An isoleucine on a β-strand lay within reach of several binder side chains at this site on the DUF2442 domain-containing protein from Pedobacter. The rest of the site comprised strands, loops and an acidic stretch of helix, and the binder was a nanobody (VHH). All structures and outcomes here were computed, and none has been tested experimentally.

Target sequence: MIRFDLQYKGRKLTIDPQENGVYRIMDGEEKIGVIYATIDNGNIGWSTQDELPNDFVKELGSLITEHNDSSS

Starting nanobody: ELQLVESGGGLVQAGGSLTVSCAASGFSLFFYVMGWSRQAPGKERELVAGIGPLGNTNYADTVKGRFTISRDNAKNTLYLQMNSLKPEDTAMYYCARLKPGPRPGTVIEAYWGQGTQVTVSG

This is the structural model for those sequences.
């Protein structure tokens, strides 16, 4: 997968997919953290092992999902 | 182009076991929540198993303890091991790339293969 940019609350963030299935989030040169998709209780969610706000992880996961759906 | 190709279906006696496989091409399955769904004649399509990119799994209550979802990253292949099969497990089995549905707490198939038939007799 190729890295791509997303707009999040007026901010451009670069999404850098990794070989192990996680997504590295960058703001310019700054690494914000890593998030990944999960399935739990029949639901798809997004998680992180970094100290990131839950709303940030959820909202960014939704944007990644939309990107993945529109990419072919 | 994106392809999911299921294989390994067949006829098996009740109580028996079977493994179905799904070869993915055009994308690396490790970036996505993947799953197996099934549809028997006259019934709604049912998600039976899912696996997240980091390997966490989830199962429908109807197959929990009997079915195991797994994957092989090197082969870009998804598996479903089905044990203690029952006639009620007879269905077309589909490999799918999953995404959140339009309602909270739902899951839909973003992409799926042609399916492989599993028939459980007796």
């Amino acid at each position: 997968m190729i890295r791509f940019d997303l707009q999040y609350k007026g901010r451009k963030l670069t999404i850098d997919p990794q070989e192990n299935g996680v997504y590295r989030i960058m703001d310019g040169e700054e690494k914000i953290g890593v998030i990944y998709a999960t399935i739990d209780n029949g639901n798809i969610g997004w998680s992180t092992q970094d100290e990131l706000p839950n709303d940030f992880v959820k909202e960014l996961g939704s944007l990644i999902t939309e990107h993945n759906d529109s990419s072919s | 182009e994106l392809q999911l190709v299921e294989s390994g279906g067949g006829l098996v006696q009740a109580g028996g076991s079977l493994t179905v496989s799904c070869a993915a091409s055009g994308f690396s399955l490790f970036f996505y929540v993947m799953g197996w769904s099934r549809q028997a004649p006259g019934k709604e399509r049912e998600l039976v198993a899912g696996i997240g990119p980091l390997g966490n799994t989830n199962y429908a209550d109807t197959v929990k303890g009997r079915f195991t979802i797994s994957r092989d990253n090197a082969k870009n292949t998804l598996y479903l091991q089905m044990n203690s099969l029952k006639p009620e497990d007879t269905a077309m089995y589909y490999c799918a790339r999953l995404k959140p549905g339009p309602r909270p707490g739902t899951v839909i198939e973003a992409y799926w293969g042609q399916g492989t038939q599993v028939t459980v007799s007796g």

Numbering runs sequentially along each chain, with no antibody scheme. The isoleucine, target I39, met binder V33, N56 and N58. The binder's CDR1 also reached the target's N-terminus, CDR2 lay along the strands, and CDR3 contacted target I44 and the helix. Each candidate was compared with the parent sequence, meaning the best design up to that point.

## Candidate 1: N56K and L98I

N56K in CDR2 and L98I in CDR3 together ranked worse than the starting sequence. Binder N56 had hydrogen-bonded to the backbone of target I39, while binder L98 only grazed target I39 and I44. No reliable pose emerged. A long lysine may have been unable to replace asparagine's short amide, but neither change was tested alone.

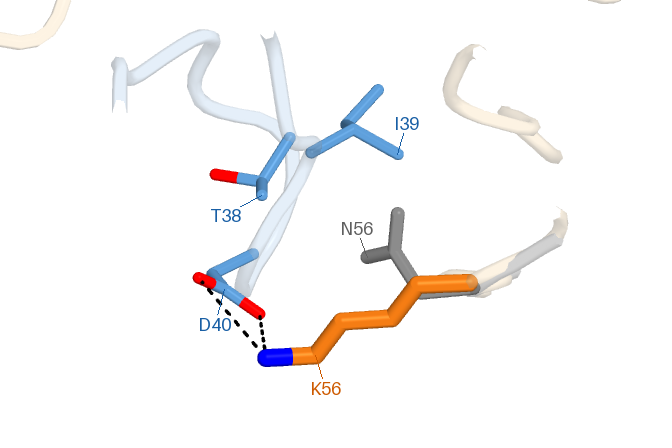
N56K beside target T38, I39 and D40, with the old side chain gray, the new one orange and target residues blue. Dashes in these pictures mark polar contacts in a single prediction; the discussion ignores those that don't recur across predictions.

## Candidate 2: L54T and K99Q

Pairing L54T with K99Q was expected to reduce affinity. Binder L54 had rested against target V22 and Y36, and binder K99 had formed a salt bridge with target D69. The new contacts were uncertain, though losing either hydrophobic surface or positive charge could have been responsible.

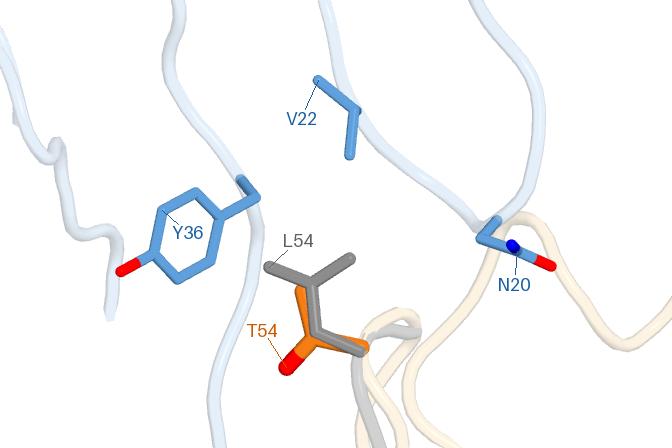
L54T with target N20, V22 and Y36.

## Candidate 3: Y32E

The CDR1 change Y32E was inferior by the score. The tyrosine had leaned on target N68, and the variant could not be placed with confidence. Glutamate probably made a poor substitute for the ring, and its charge may have been unwelcome near the acidic helix.

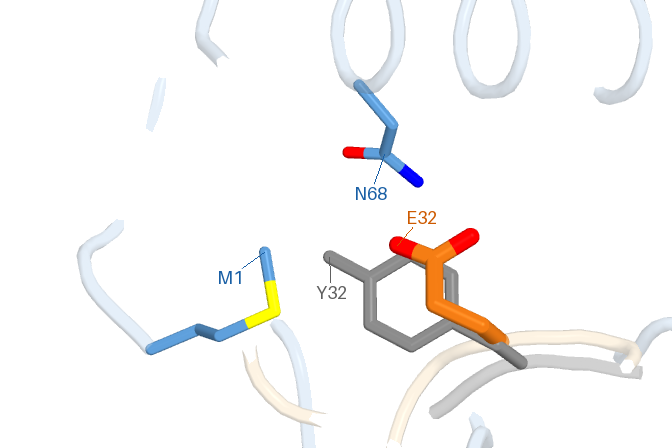
Y32E near target M1 and N68.

## Candidate 4: F31R and K99R

With F31R and K99R, the nanobody ranked better and became the parent sequence. Binder R31 kept the contact with target M1 but exchanged target P17, Q18 and G21 for a salt bridge to E19. Where lysine had paired only with target D69, binder R99 bridged both E66 and D69 and lay against T65 and D69. Arginine's broad guanidinium group suits neighboring carboxylates, although the gain could not be assigned to either change.

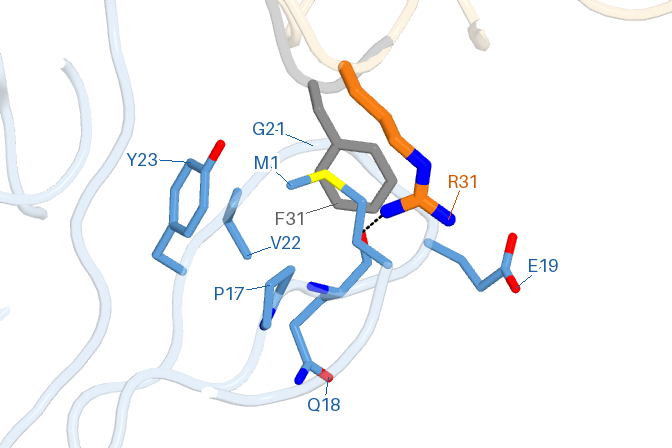
F31R among target M1, P17, Q18, E19 and G21.

## Candidate 5: L54F

The L54F variant was predicted to bind far more weakly. Leucine had fitted against target V22 and Y36, whereas phenylalanine yielded no dependable pose. Both are hydrophobic, so the size or shape of the rigid ring was the likely problem.

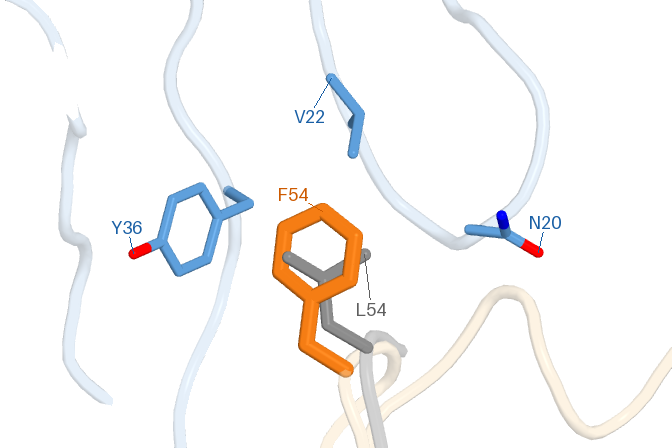
L54F beside target N20, V22 and Y36.

## Candidate 6: P100L

P100L in CDR3 ranked far worse. The proline had sat against target I44, and the arrangement with leucine remained unclear. Because proline restricts the backbone, replacing it may have loosened the loop as well as altering the fit.

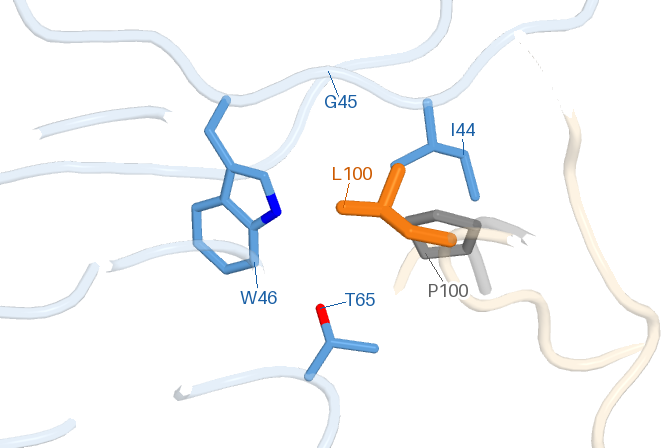
P100L overlaid on the parent's pose, with target I44, G45, W46 and T65.

## Candidate 7: G50I, G105I and V107F

Combining G50I, G105I and V107F was expected to reduce affinity sharply. Binder G50 had brushed target I39, binder G105 had brushed target N43, and binder V107 had packed against target N43 and I44. All three changes added bulk, which suggested crowding, but there was no trustworthy pose to show where.

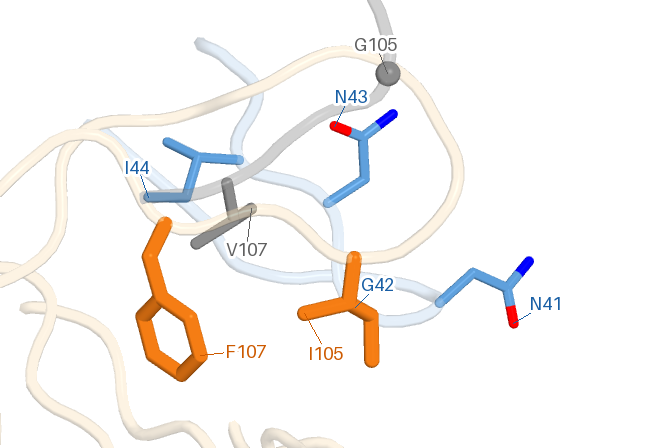
V107F and G105I overlaid on the parent's pose, beside target N41, G42, N43 and I44.

## Candidate 8: G52M

By the score, G52M in CDR2 was far inferior. Glycine had made only marginal contact with target I39, and the methionine variant had no well-defined placement. Its long side chain probably needed more room than the target strand allowed.

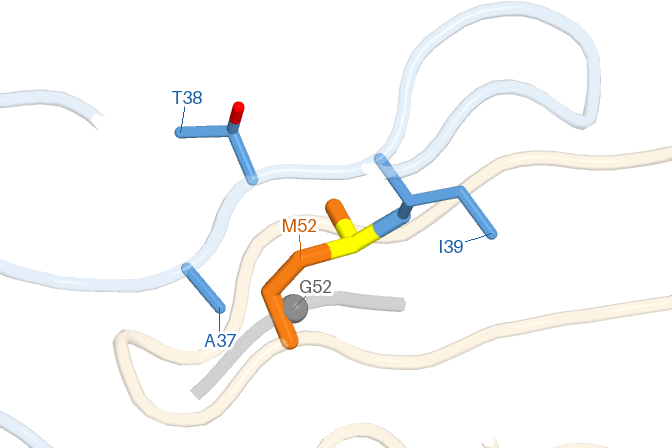
G52M next to target A37, T38 and I39.

## Candidate 9: F30N, R31F and N58S

The candidate carrying F30N, the reversion R31F and N58S was predicted to bind far more tightly. It became the parent sequence, with R99 retained. Binder F30 had merely skimmed target E19 and N20, whereas N30 hydrogen-bonded to the E19 backbone. Binder F31 gave up the salt bridge and again covered target P17, Q18 and G21 alongside M1.

Binder S58 lost asparagine's packing against target D40 and N41, kept the I39 contact and the G42 backbone bond, and added a bond to the N41 backbone. Binder R97 also regained its starting bond to the backbone of target N68. Short polar side chains seemed to suit the exposed backbone of the target's loops, but no single change was isolated.

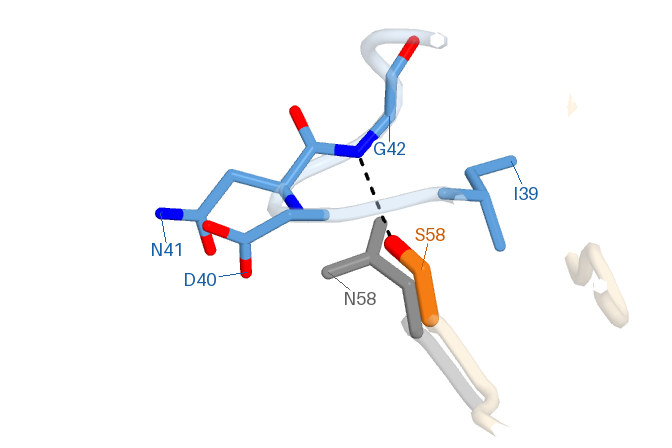
N58S with target I39, D40, N41 and G42.

## Candidate 10: S28T, E109P and A110P

S28T, E109P and A110P ranked worse as a set. Of the old residues, only binder A110 had touched the target, lightly at D69, and none of the new ones made a lasting contact. Elsewhere, binder F31 gained target Y23, and binder V33 gained target A37 and T38. However, binder R97 lost its bond to target N68, and binder V107 left target N43 and I44. The consecutive prolines may have reshaped CDR3.

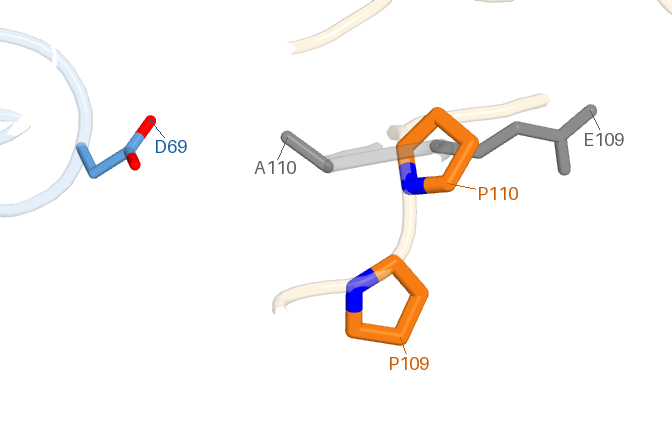
A110P and E109P with target D69.

## Candidate 11: R99Q

On its own, R99Q was expected to reduce affinity greatly. Glutamine made a hydrogen bond to target D69, but the salt bridges to E66 and D69 disappeared, as did the packing against T65 and D69. This was the clearest sign that the helix favored a positively charged partner.

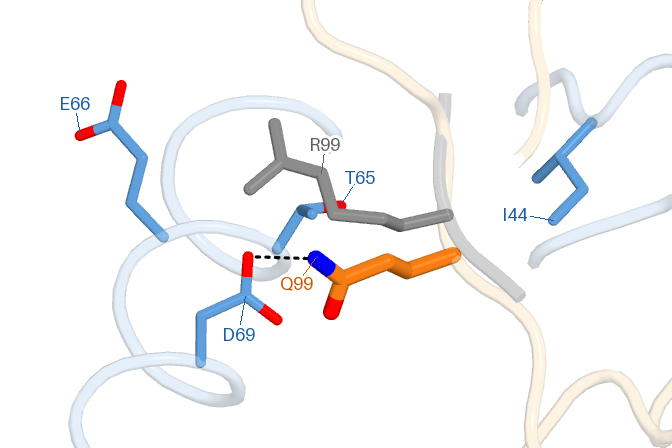
R99Q among target I44, T65, E66 and D69.

## Candidate 12: G52A

G52A was superior by the score and was carried into the parent sequence. In place of glycine's glancing contact with target I39, alanine settled against target T38, while binder N56 stopped packing on that threonine. Taken with G52M, this suggested a gap that could hold a methyl group but not a long side chain.

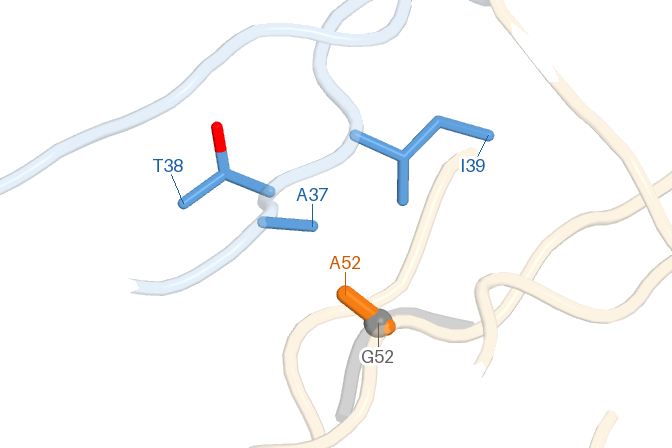
G52A beside target A37, T38 and I39.

## Candidate 13: V33P, N56D and S58N

With V33P, N56D and S58N, the nanobody was predicted to bind more weakly. Binder P33 kept target I44 but traded I39 for A37. Binder D56 preserved the bond to the target I39 backbone, and binder N58 packed against target N41 instead of bonding to its backbone. Meanwhile, binder A52 picked up target I39, and binder V107 lost target N43. The missing hydrogen bond, the new charge or the altered packing could each have contributed.

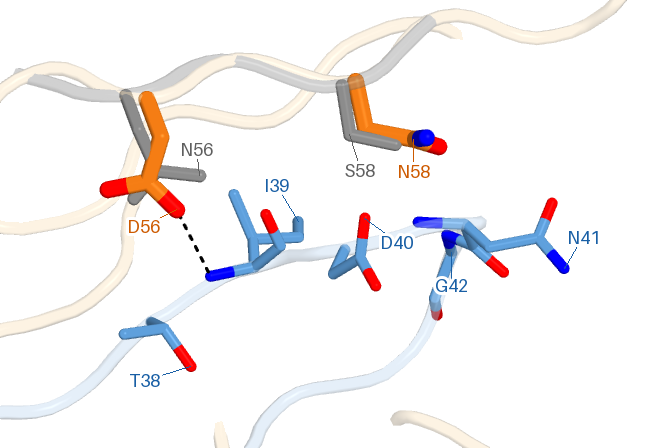
S58N and N56D along target T38 through G42.

## Candidate 14: A52G, E109P and A110P

The reversion A52G, joined by E109P and A110P, ranked far worse. Binder position 52 gave up target T38 for a faint touch on I39, and neither proline held a target contact. As in candidate 10, binder F31 and V33 gained packing while V107 lost its own, and here binder Y111 also lost a hydrogen bond to target S72. The repeated pattern pointed to CDR3 distortion, probably compounded by removal of the alanine methyl.

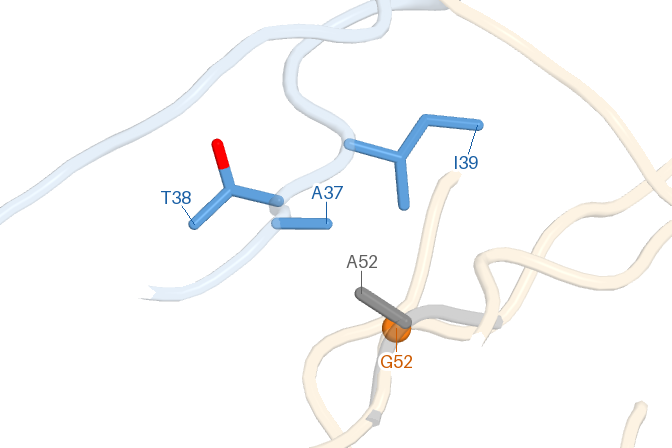
A52G near target A37, T38 and I39.

## Candidate 15: Y32R and Y111D

Together, Y32R and Y111D were markedly inferior by the score. Binder R32 still lay against target N68, but binder D111 lost tyrosine's packing and hydrogen bond with target S72. A new backbone hydrogen bond from binder F31 to target Y23 and a salt bridge from binder R97 to target D69 did not compensate. Either aromatic ring may have mattered.

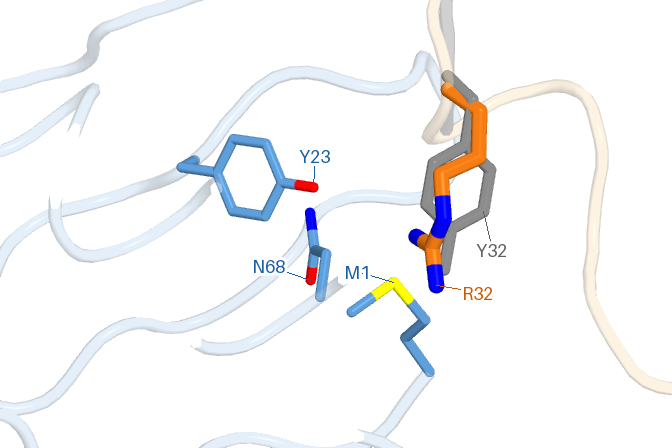
Y32R with target M1, Y23 and N68.

## Candidate 16: F31A and A52R

F31A with A52R gave a design predicted to bind much more weakly. Binder F31 had covered target M1, P17, Q18 and G21, and binder A52 had met target T38. No convincing pose was found. Alanine probably left the first patch bare, while arginine may have overfilled the second.

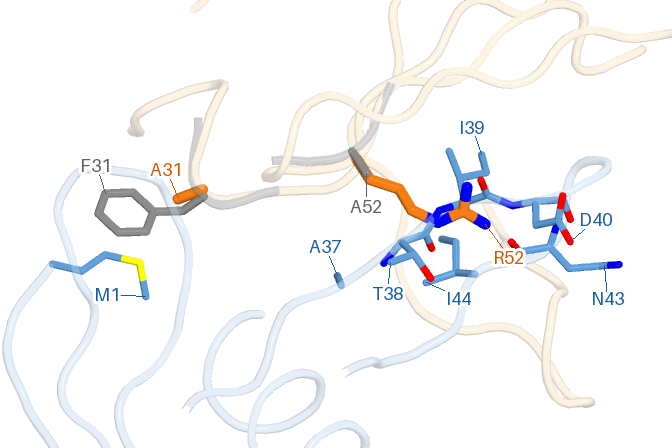
F31A and A52R overlaid on the parent's pose, with target residues including M1, A37, T38 and I39.

## The best design and the target's preferences

Candidate 12 was the best overall and ranked far better than the start, from which it differed by F30N, G52A, N58S and K99R.

Final sequence: ELQLVESGGGLVQAGGSLTVSCAASGFSLNFYVMGWSRQAPGKERELVAGIAPLGNTSYADTVKGRFTISRDNAKNTLYLQMNSLKPEDTAMYYCARLRPGPRPGTVIEAYWGQGTQVTVSG

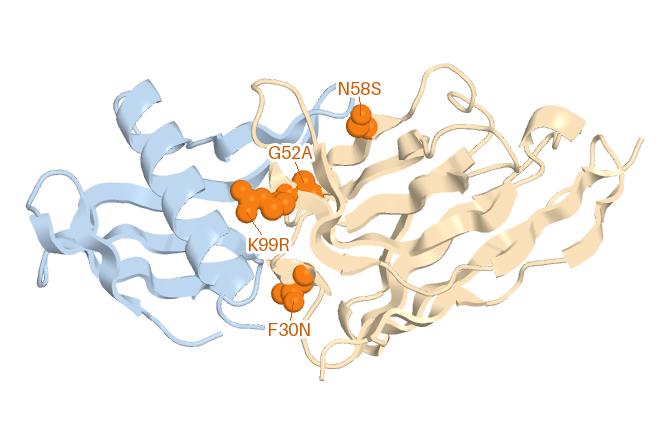
The final complex, with the target pale blue, the binder pale orange and side chains that differ from the start as orange spheres.

The final interface was confidently modelled. At the acidic helix, the predictions favored arginine at binder position 99, facing target E66 and D69. Nearby, binder Y32 and R97 held target N68, and binder Y111 reached target S72.

On the strands and around target M1, they favored closely fitted nonpolar side chains in the binder: phenylalanine at 31, alanine at 52 and leucine at 54. Binder P53 lay on target G21 and A37, while binder V33, P100 and V107 gathered around target I44. Short polar residues suited the exposed backbone, with binder N30 bonding to target E19, N56 to target I39, and S58 to target N41 and G42. The evidence for these polar residues and for F31 came only from combined changes.

The predictions argued against a long side chain at binder position 52, phenylalanine at 54, glutamate at 32, loss of charge at 99 and leucine at 100. With less certainty about the individual positions, they also disfavored added bulk at 50, 105 and 107, and prolines at 109 and 110.